The target was an XRE family transcriptional regulator from the Bacillus cereus group.

Target sequence: MPENKIGNRIKEVRVDILDLRQEDFAKLINIAKSMISLYENGRRKPSRETVENISTISGVSADYIMGISDNKYQNEHNMPQSEKELLNTFNKVKLLPLEQQDKIREVIENILILIDLEKKS

Its binding site was a surface of helices and adjoining loops, offering both nonpolar side chains and exposed backbone. The binder was a 124-residue nanobody, numbered here sequentially along the chain rather than by an antibody scheme.

Starting binder sequence: QVQLQESGGGLVQAGGSLKLSCTASGLTFIVSIMGWFRQIARKKREFVASIIAAIGKTNYLDSVKGRFIISRDDAKNTLYLQMNSLKPEDTAVYYCAAGLNIMNRKDSSYYNYWGQGTQVTVSS

Structure prediction before any mutation:
Amino acid sequence: MPENKIGNRIKEVRVDILDLRQEDFAKLINIAKSMISLYENGRRKPSRETVENISTISGVSADYIMGISDNKYQNEHNMPQSEKELLNTFNKVKLLPLEQQDKIREVIENILILIDLEKKS
Amino acid sequence: QVQLQESGGGLVQAGGSLKLSCTASGLTFIVSIMGWFRQIARKKREFVASIIAAIGKTNYLDSVKGRFIISRDDAKNTLYLQMNSLKPEDTAVYYCAAGLNIMNRKDSSYYNYWGQGTQVTVSS
């Protein structure tokens, strides 16, 4: 299926960063709840003004939301401390030989599988 | 130049109540969120409660849920924290904070403006 990058990023901002229901999110940016649903499922593209409003209330880069950049935050100051620490750890891993990087990736993947199983039990 | 001023702290016996107030002045821009944090000694400021200005959505630290009520008077630009059923572990300096965006609203480093704090002491 075609990738819905903008809609997925809007949903990421709403759910993962802001922890808001669609109704509350729509109120914050002054649009109808149905428009949030259309943006998130990819049936409608948001205007530049809408993306800029989301960016302002969330601290997430408008370019990230539009799919133009992979840099999520307007600056590193807006990055959560836990994400800063993970980024620092990731950068240390990148300095290792590739074989060691692969072993670390496998361990992380196994931990993520275990976490998902705990959510379902 | 934004100034936040807390009031209403003091000494109270366990099981008692206090109501904290925070009056904002000098606001020349829109704040998106206001909240209360508390701090014990050299520990980092602990999130207590927040309210998103435009929609009135509240969040609470789990240990205060049901006992503390955050509210806001839009006309007076004043934030409140009603603290009921107080416990000795609630003893701390309480800070009022305001943020320009609602990113990471439980993390004190994401709030832009801070009051000087008011001491709350709960005796057993």
């Amino acid at each position: 299926m075609p990738e819905n990058k903008i809609g997925n990023r809007i949903k990421e901002v709403r759910v993962d960063i802001l922890d808001l229901r669609q109704e509350d999110f729509a109120k914050l940016i002054n649009i109808a709840k149905s428009m949030i649903s259309l943006y998130e499922n990819g049936r409608r593209k948001p205007s530049r003004e809408t993306v800029e409003n989301i960016s302002t209330i969330s601290g997430v880069s408008a370019d990230y939301i539009m799919g133009i950049s992979d840099n999520k935050y307007q600056n590193e100051h807006n990055m959560p401390q836990s994400e800063k620490e993970l980024l620092n750890t990731f950068n240390k891993v990148k300095l290792l030989p590739l074989e060691q990087q692969d072993k670390i990736r496998e361990v992380i993947e196994n931990i993520l599988i275990l976490i998902d199983l705990e959510k379902k039990s | 130049q934004v100034q936040l001023q807390e009031s209403g702290g003091g000494l109270v016996q366990a099981g008692g109540s206090l109501k904290l107030s925070c009056t904002a002045s000098g606001l020349t821009f829109i704040v998106s969120i206001m909240g209360w944090f508390r701090q014990i000694a050299r520990k980092k400021r602990e999130f207590v409660a927040s309210i998103i200005a435009a929609i009135g959505k509240t969040n609470y630290l789990d240990s205060v849920k049901g006992r503390f009520i955050i509210s806001r008077d839009d006309a007076k630009n004043t934030l409140y924290l009603q603290m009921n059923s107080l416990k000795p572990e609630d003893t701390a300096v309480y800070y009022c904070a305001a943020g320009l965006n609602i990113m990471n609203r439980k993390d004190s480093s994401y709030y832009n403006y801070w009051g000087q704090g008011t001491q709350v002491t709960v005796s057993s």

In the starting complex, the binder's CDR2 lay against target L20, D24, K27 and L28. Its CDR3 reached target I17 to D19, I57 to V60, Y73, and N78 to P80. Nothing was measured in a laboratory: the structures were predicted, and each effect was judged from the computed interface. Each trial was built on and compared with the best design so far, called the reference.

In trial 1, the binder carrying M103N and S109L was predicted to bind about as well as the reference. Binder M103 had spread across target I17, S58, G59, V60, Y73 and N78. Asparagine packed against only I17, but hydrogen-bonded to Y73 and the S58 backbone. At binder position 109, a serine that grazed target H77 became a leucine resting on Q81 and S82. Gains and losses may have balanced, and the starting design remained the reference.

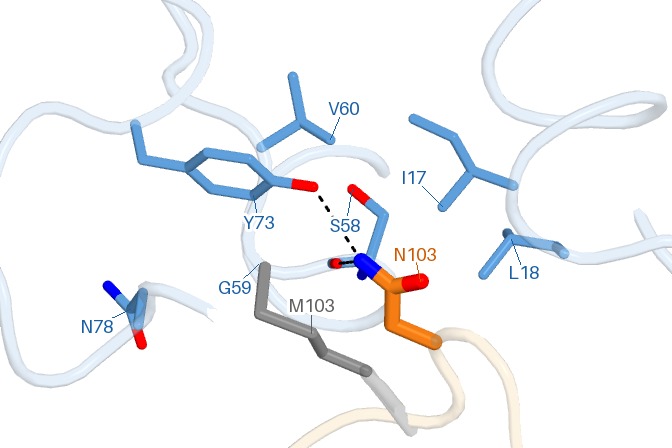
Binder M103N near target I17, S58 and Y73, with the old side chain gray, the new one orange and target residues blue. Each close-up shows one of several predicted models, with close polar atoms joined by dashes; a bond that most other predictions lack is treated as absent in the text.

In trial 2, the predicted verdict on R105K was essentially unchanged binding. This CDR3 arginine had hydrogen-bonded to the backbone of target L18 and D19. Lysine kept the bond to L18, while binder I102 gained packing against target I57. Another long, positively charged donor apparently served about as well, but the replacement was not kept.

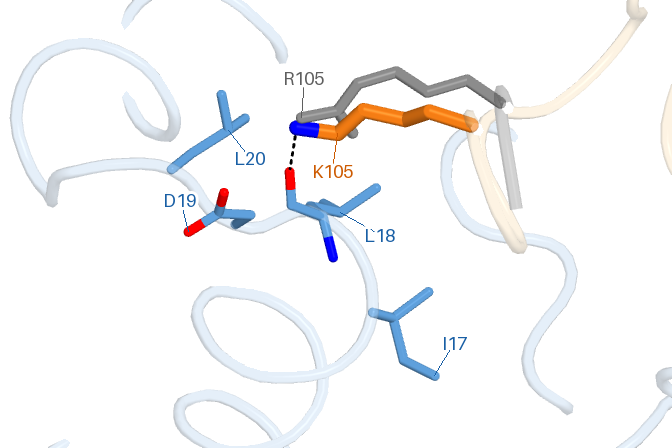
Binder R105K beside target I17, L18, D19 and L20.

In trial 3, I102N with Y110I was computed against the reference, and the outcome was negative for binding. Binder I102 had touched target L18 and shared a backbone hydrogen bond with I57, while binder Y110 had lain along target N78 to P80. The variant could not be placed reliably, so its contacts were unknown. Losing either a nonpolar side chain at 102 or a ring at 110 could have been responsible.

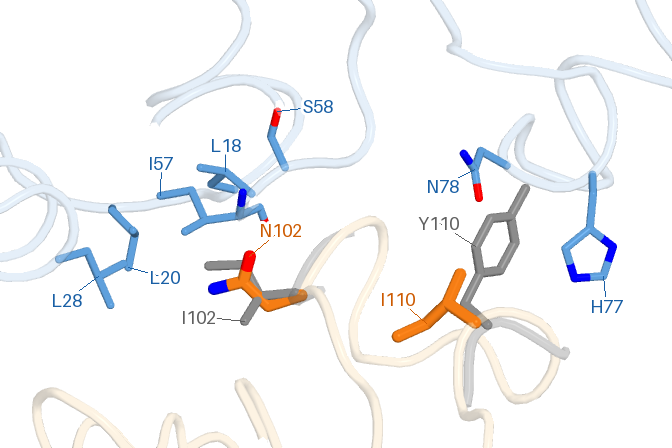
Binder I102N and Y110I, laid onto the earlier design's pose, near target L18, I57 and N78.

In trial 4, the predicted change in binding for I30D with N104Y was a large increase. Binder position 30, in CDR1, made no steady contact before or after. In CDR3, N104 had only brushed target I17 and P80, whereas tyrosine packed against I17 and formed a backbone-to-backbone hydrogen bond with it. Binder K57 also gained contact with target D24, though binder N101 and M103 lost their packing on target I57 and N78, respectively. The new hold on I17 seemed the likelier cause, but the replacements were not tested apart. Both were carried into the new reference.

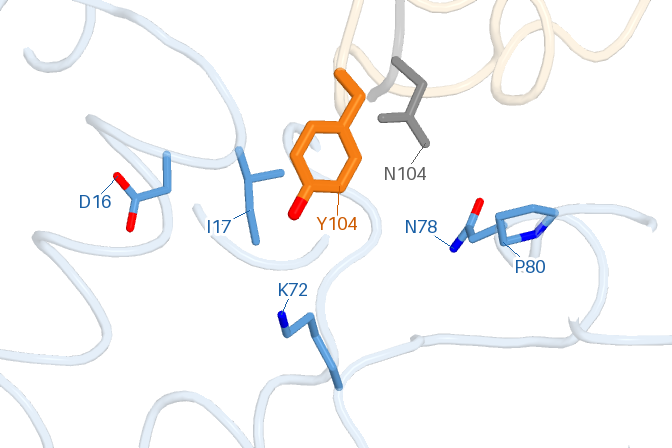
Binder N104Y near target D16, I17 and P80.

In trial 5, according to the model, I102M with M103Y probably impaired recognition of the target. Binder M102 touched target L28 but lacked isoleucine's packing on L18 and its backbone bond to I57. Binder Y103 hydrogen-bonded to target N78 but gave up packing on V60 and Y73. Binder Y104 and Y110 gained contacts, while K57 and N101 lost some. A rigid ring may have fitted less well than flexible methionine at 103, though either replacement could have done the harm.

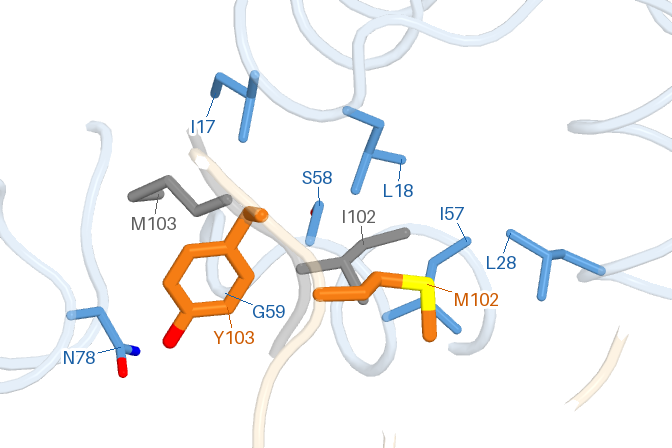
Binder I102M and M103Y among target I17, L28, I57, S58 and N78.

In trial 6, when Y104F was applied to the binder, predicted binding went down. Phenylalanine kept both the packing and the backbone bond with target I17, so the contacts did not explain the loss. Since only a hydroxyl group had been removed, that group appeared to matter, perhaps by suiting a partly exposed position.

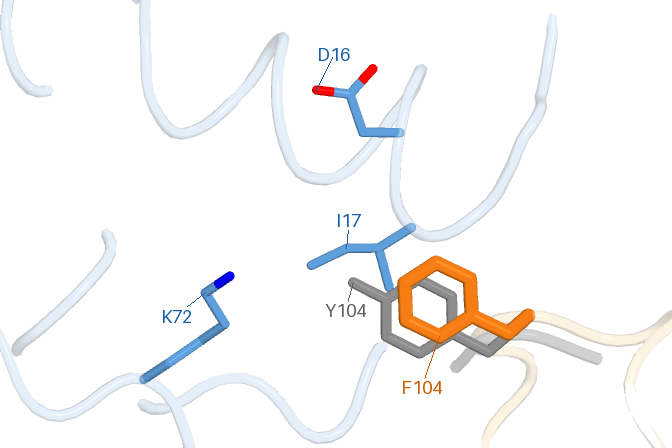
Binder Y104F beside target D16, I17 and K72.

In trial 7, the binder carrying I102T and Y110W was predicted to bind far worse than the reference. Binder I102 had engaged target L18 and I57, and binder Y110 had rested on target P80. No dependable placement emerged for the variant. Threonine offered less nonpolar surface and tryptophan needed more room, but their effects could not be separated.

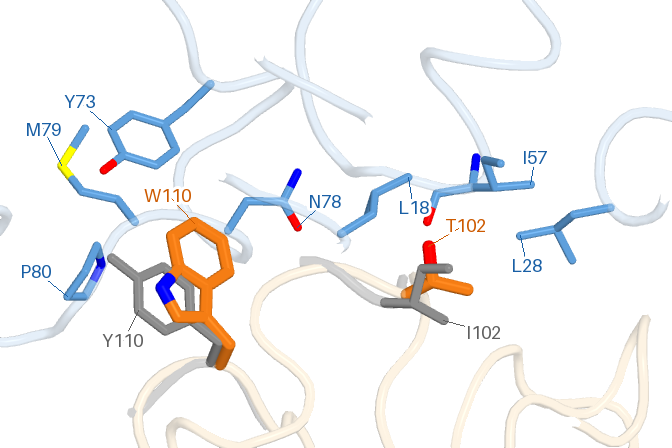
Binder I102T and Y110W, laid onto the earlier design's pose, near target L18, I57 and P80.

In trial 8, the computed verdict on S109E with Y110F was improved binding. Binder S109 had scarcely reached target P80, but the longer glutamate packed against P80 and Q81 and hydrogen-bonded to the Q81 backbone. Binder F110 kept a ring against target P80, and binder M103 traded target G59 for N78. A carboxylate is a good partner for a backbone amide, and aromatic rings sit well on proline, so either replacement may have helped. Both entered the reference.

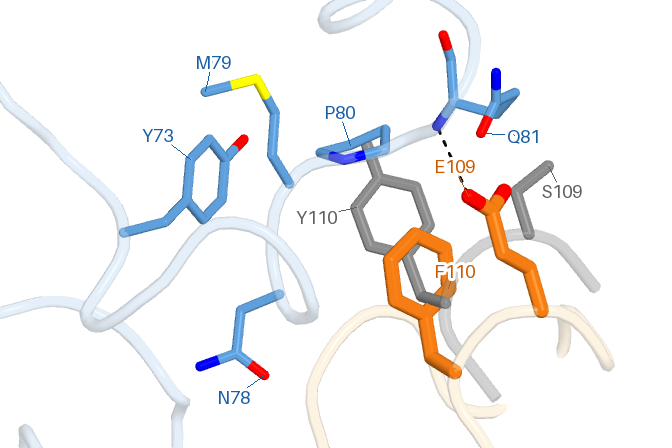
Binder S109E and Y110F along target N78, M79, P80 and Q81.

In trial 9, I102L was computed against the reference and came out positive for binding. In that reference, isoleucine touched target L18 and L28. Leucine let go of L18 but kept L28 and the backbone bond to I57, while neighboring binder M103 regained target G59. Moving the side chain's branch one carbon outward may have let the loop settle better. This design became the reference.

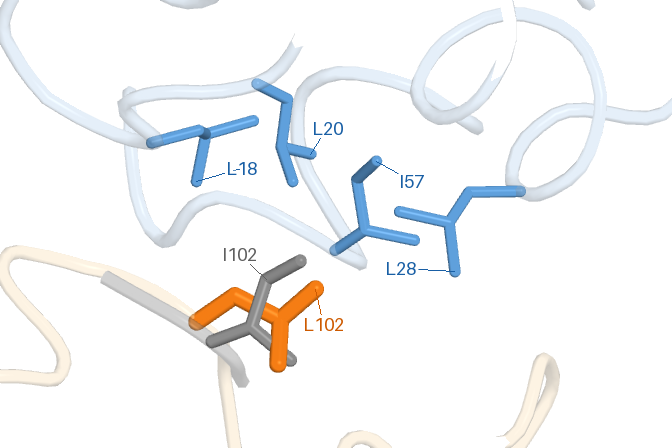
Binder I102L among target L18, L20, L28 and I57.

In trial 10, the predicted change in binding for Y104M with N112T was a large decrease. Binder Y104 had held target I17, and binder N112 had grazed target H77, but neither new CDR3 residue made steady contact. Binder K57 and E109 also lost their packing on target D24 and P80, respectively. Losing the hold on I17 was a plausible cause, although N112T could have contributed.

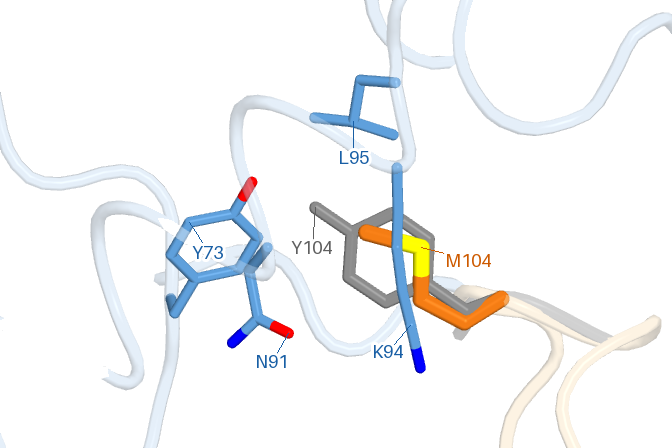
Binder Y104M, with the old binder laid onto the new pose, near target Y73, N91, K94 and L95.

In trial 11, the model indicated that A54W probably impaired recognition of the target severely. This CDR2 alanine had made only glancing contact with target L28, and with tryptophan there the binder found no reliable position. The large ring may simply have lacked room: a light contact need not mean there is space to fill.

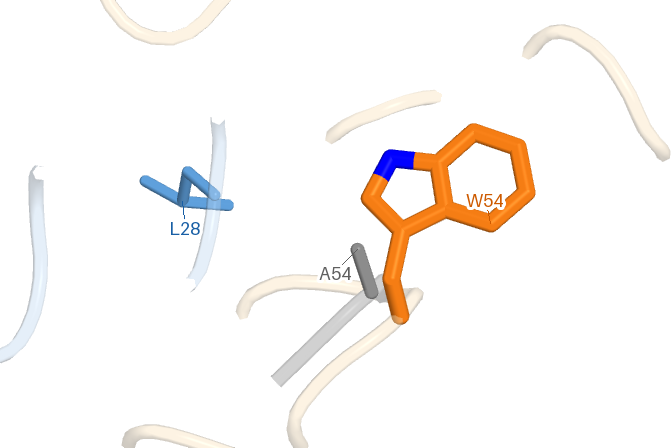
Binder A54W, laid onto the earlier design's pose, beside target L28.

In trial 12, when S32L and A54L were applied, predicted binding fell. In CDR1, binder S32 had made no lasting contact, whereas L32 reached target I57. Binder L54 packed against target L28, which alanine had only skimmed. These added nonpolar contacts did not explain the decline, although crowding at position 54 would fit both this trial and the previous one.

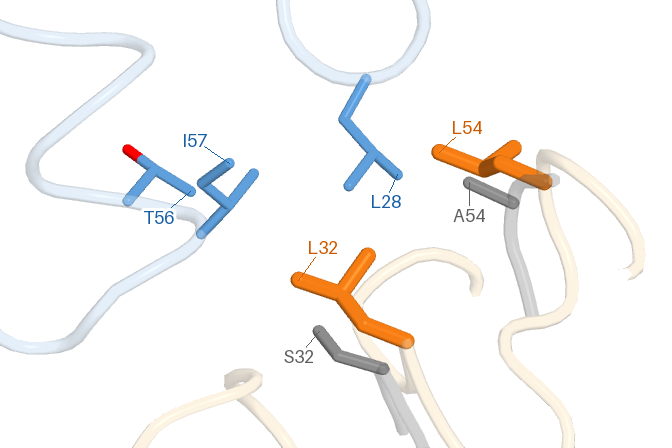
Binder S32L and A54L near target L28, T56 and I57.

In trial 13, the binder carrying L102F and F110I was greatly impaired in predicted binding. Binder F102 touched target L18 and I57 as well as L28, but lost the backbone bond to I57. Binder I110 left target P80 and only brushed H77 and N78. Binder Y104 gained contacts with target Y73 and P80, while binder K57, N101 and E109 each lost packing. A ring at 102 may have displaced the loop, removing the ring at 110 may have loosened it, or both.

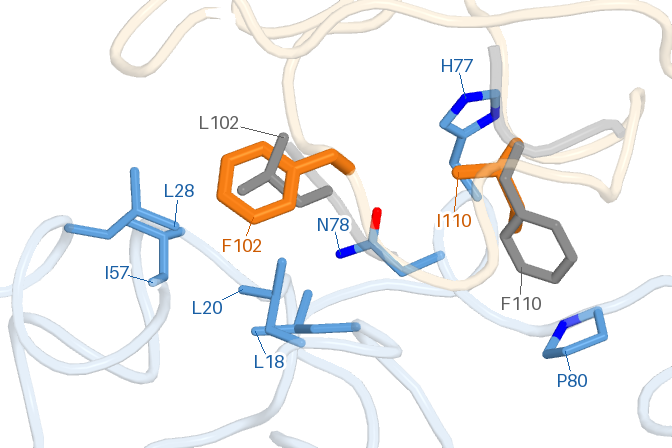
Binder L102F and F110I near target L18, L28, I57, H77 and P80.

In trial 14, the predicted verdict on L102M was greatly reduced binding. Methionine kept leucine's contact with target L28 and its backbone bond to I57, and added packing on L18 and I57. The contacts therefore gave no reason for the loss. One inference was that this spot preferred a compact, branched side chain to a longer, flexible one.

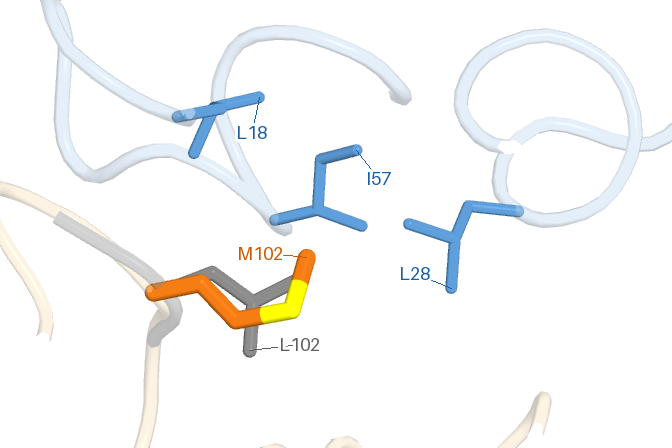
Binder L102M among target L18, L28 and I57.

In trial 15, K57S with E109D was computed against the reference and came out negative for binding. In CDR2, binder K57 had packed against target L20 and D24 and formed a salt bridge with D24, which serine hardly reached. Binder D109 only grazed target P80 and lacked glutamate's bond to the Q81 backbone. Binder M103 also lost target N78. Both replacements shortened a side chain, suggesting that reach mattered, perhaps along with the charge at 57.

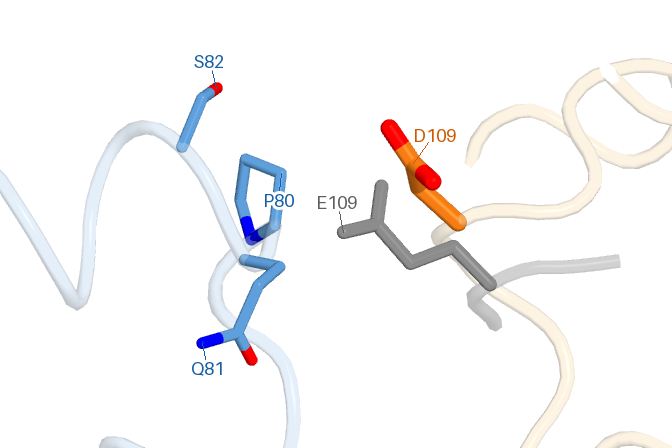
Binder E109D beside target P80, Q81 and S82.

In trial 16, the modelled change in binding for N101L with L102F was a large decrease. Binder N101 had lain against target S58 and G59, next to the backbone bond between binder L102 and target I57. The variant's placement was too uncertain to read new contacts. Phenylalanine at 102 had again accompanied a steep decline, but again it had not been tested alone.

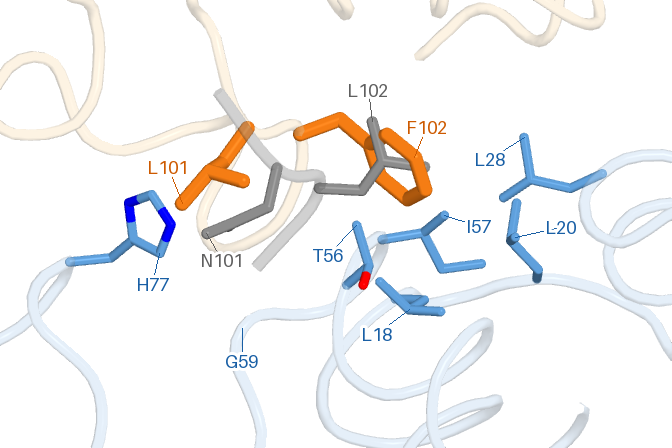
Binder N101L and L102F near target L18, L28, I57 and G59.

In trial 17, according to the model, I55M with E109W probably weakened recognition of the target greatly. In CDR2, binder M55 kept isoleucine's contacts with target D24 and L28 but lost K27. Binder W109 packed against target Q81 and K84 and hydrogen-bonded to the M79 backbone, giving up glutamate's contact with P80 and its bond to Q81. The new contacts apparently did not make up for the old, though the loss could not be assigned to either replacement.

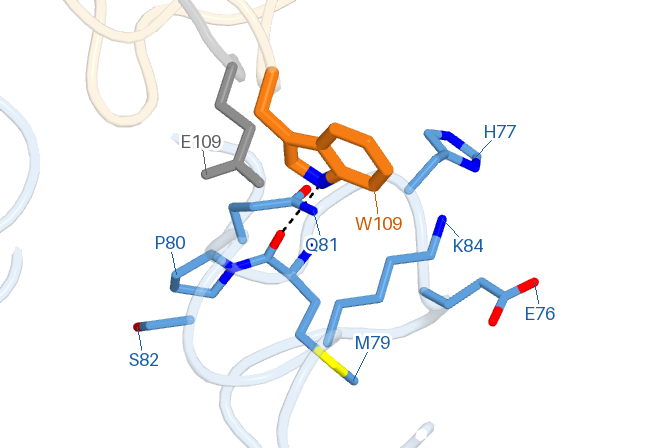
Binder E109W near target M79, P80, Q81 and K84.

The best design overall was the reference established in trial 9, carrying I30D, I102L, N104Y, S109E and Y110F. It was predicted to bind far better than the starting design, and its interface was modelled with confidence.

Final binder sequence: QVQLQESGGGLVQAGGSLKLSCTASGLTFDVSIMGWFRQIARKKREFVASIIAAIGKTNYLDSVKGRFIISRDDAKNTLYLQMNSLKPEDTAVYYCAAGLNLMYRKDSEFYNYWGQGTQVTVSS

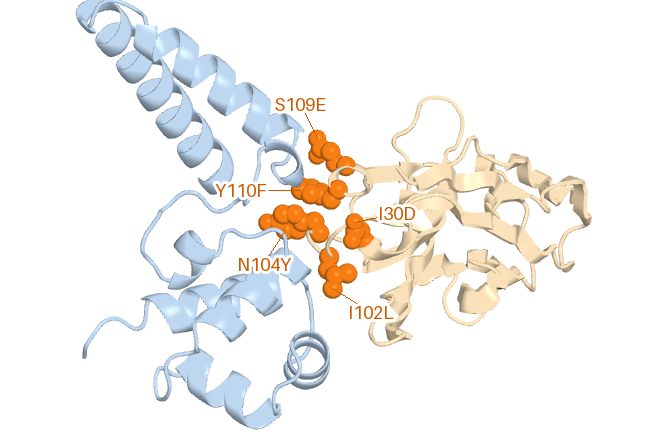
The whole final complex, with the target pale blue, the binder pale orange and the side chains that differ from the start as orange spheres.

Taken together, the predictions favored a binder whose CDR3 combined close nonpolar packing with hydrogen bonds to the target's backbone. At binder position 102, against target L28 and I57, they preferred leucine to isoleucine and strongly preferred it to methionine. At 104 they favored tyrosine against target I17, even over phenylalanine. Binder M103 covered the patch around target V60 and Y73, although asparagine was tolerated in one pairing, and either arginine or lysine at 105 could bond to the target's L18 backbone. Glutamate at 109 together with phenylalanine at 110 suited target P80 and Q81. In CDR2, the favored design kept a small alanine at 54, isoleucine at 55 against the target helix, and lysine at 57 paired with target D24.

The predictions disfavored bulk at binder position 54. In paired replacements, where the cause was less certain, they also disfavored polar or aromatic residues at 102, tyrosine at 103, methionine at 104, shortened side chains at 57 and 109, tryptophan at 109 or 110, and isoleucine at 110. Extra contact alone was a poor guide, since several side chains touched more of the target in designs whose predicted binding fell.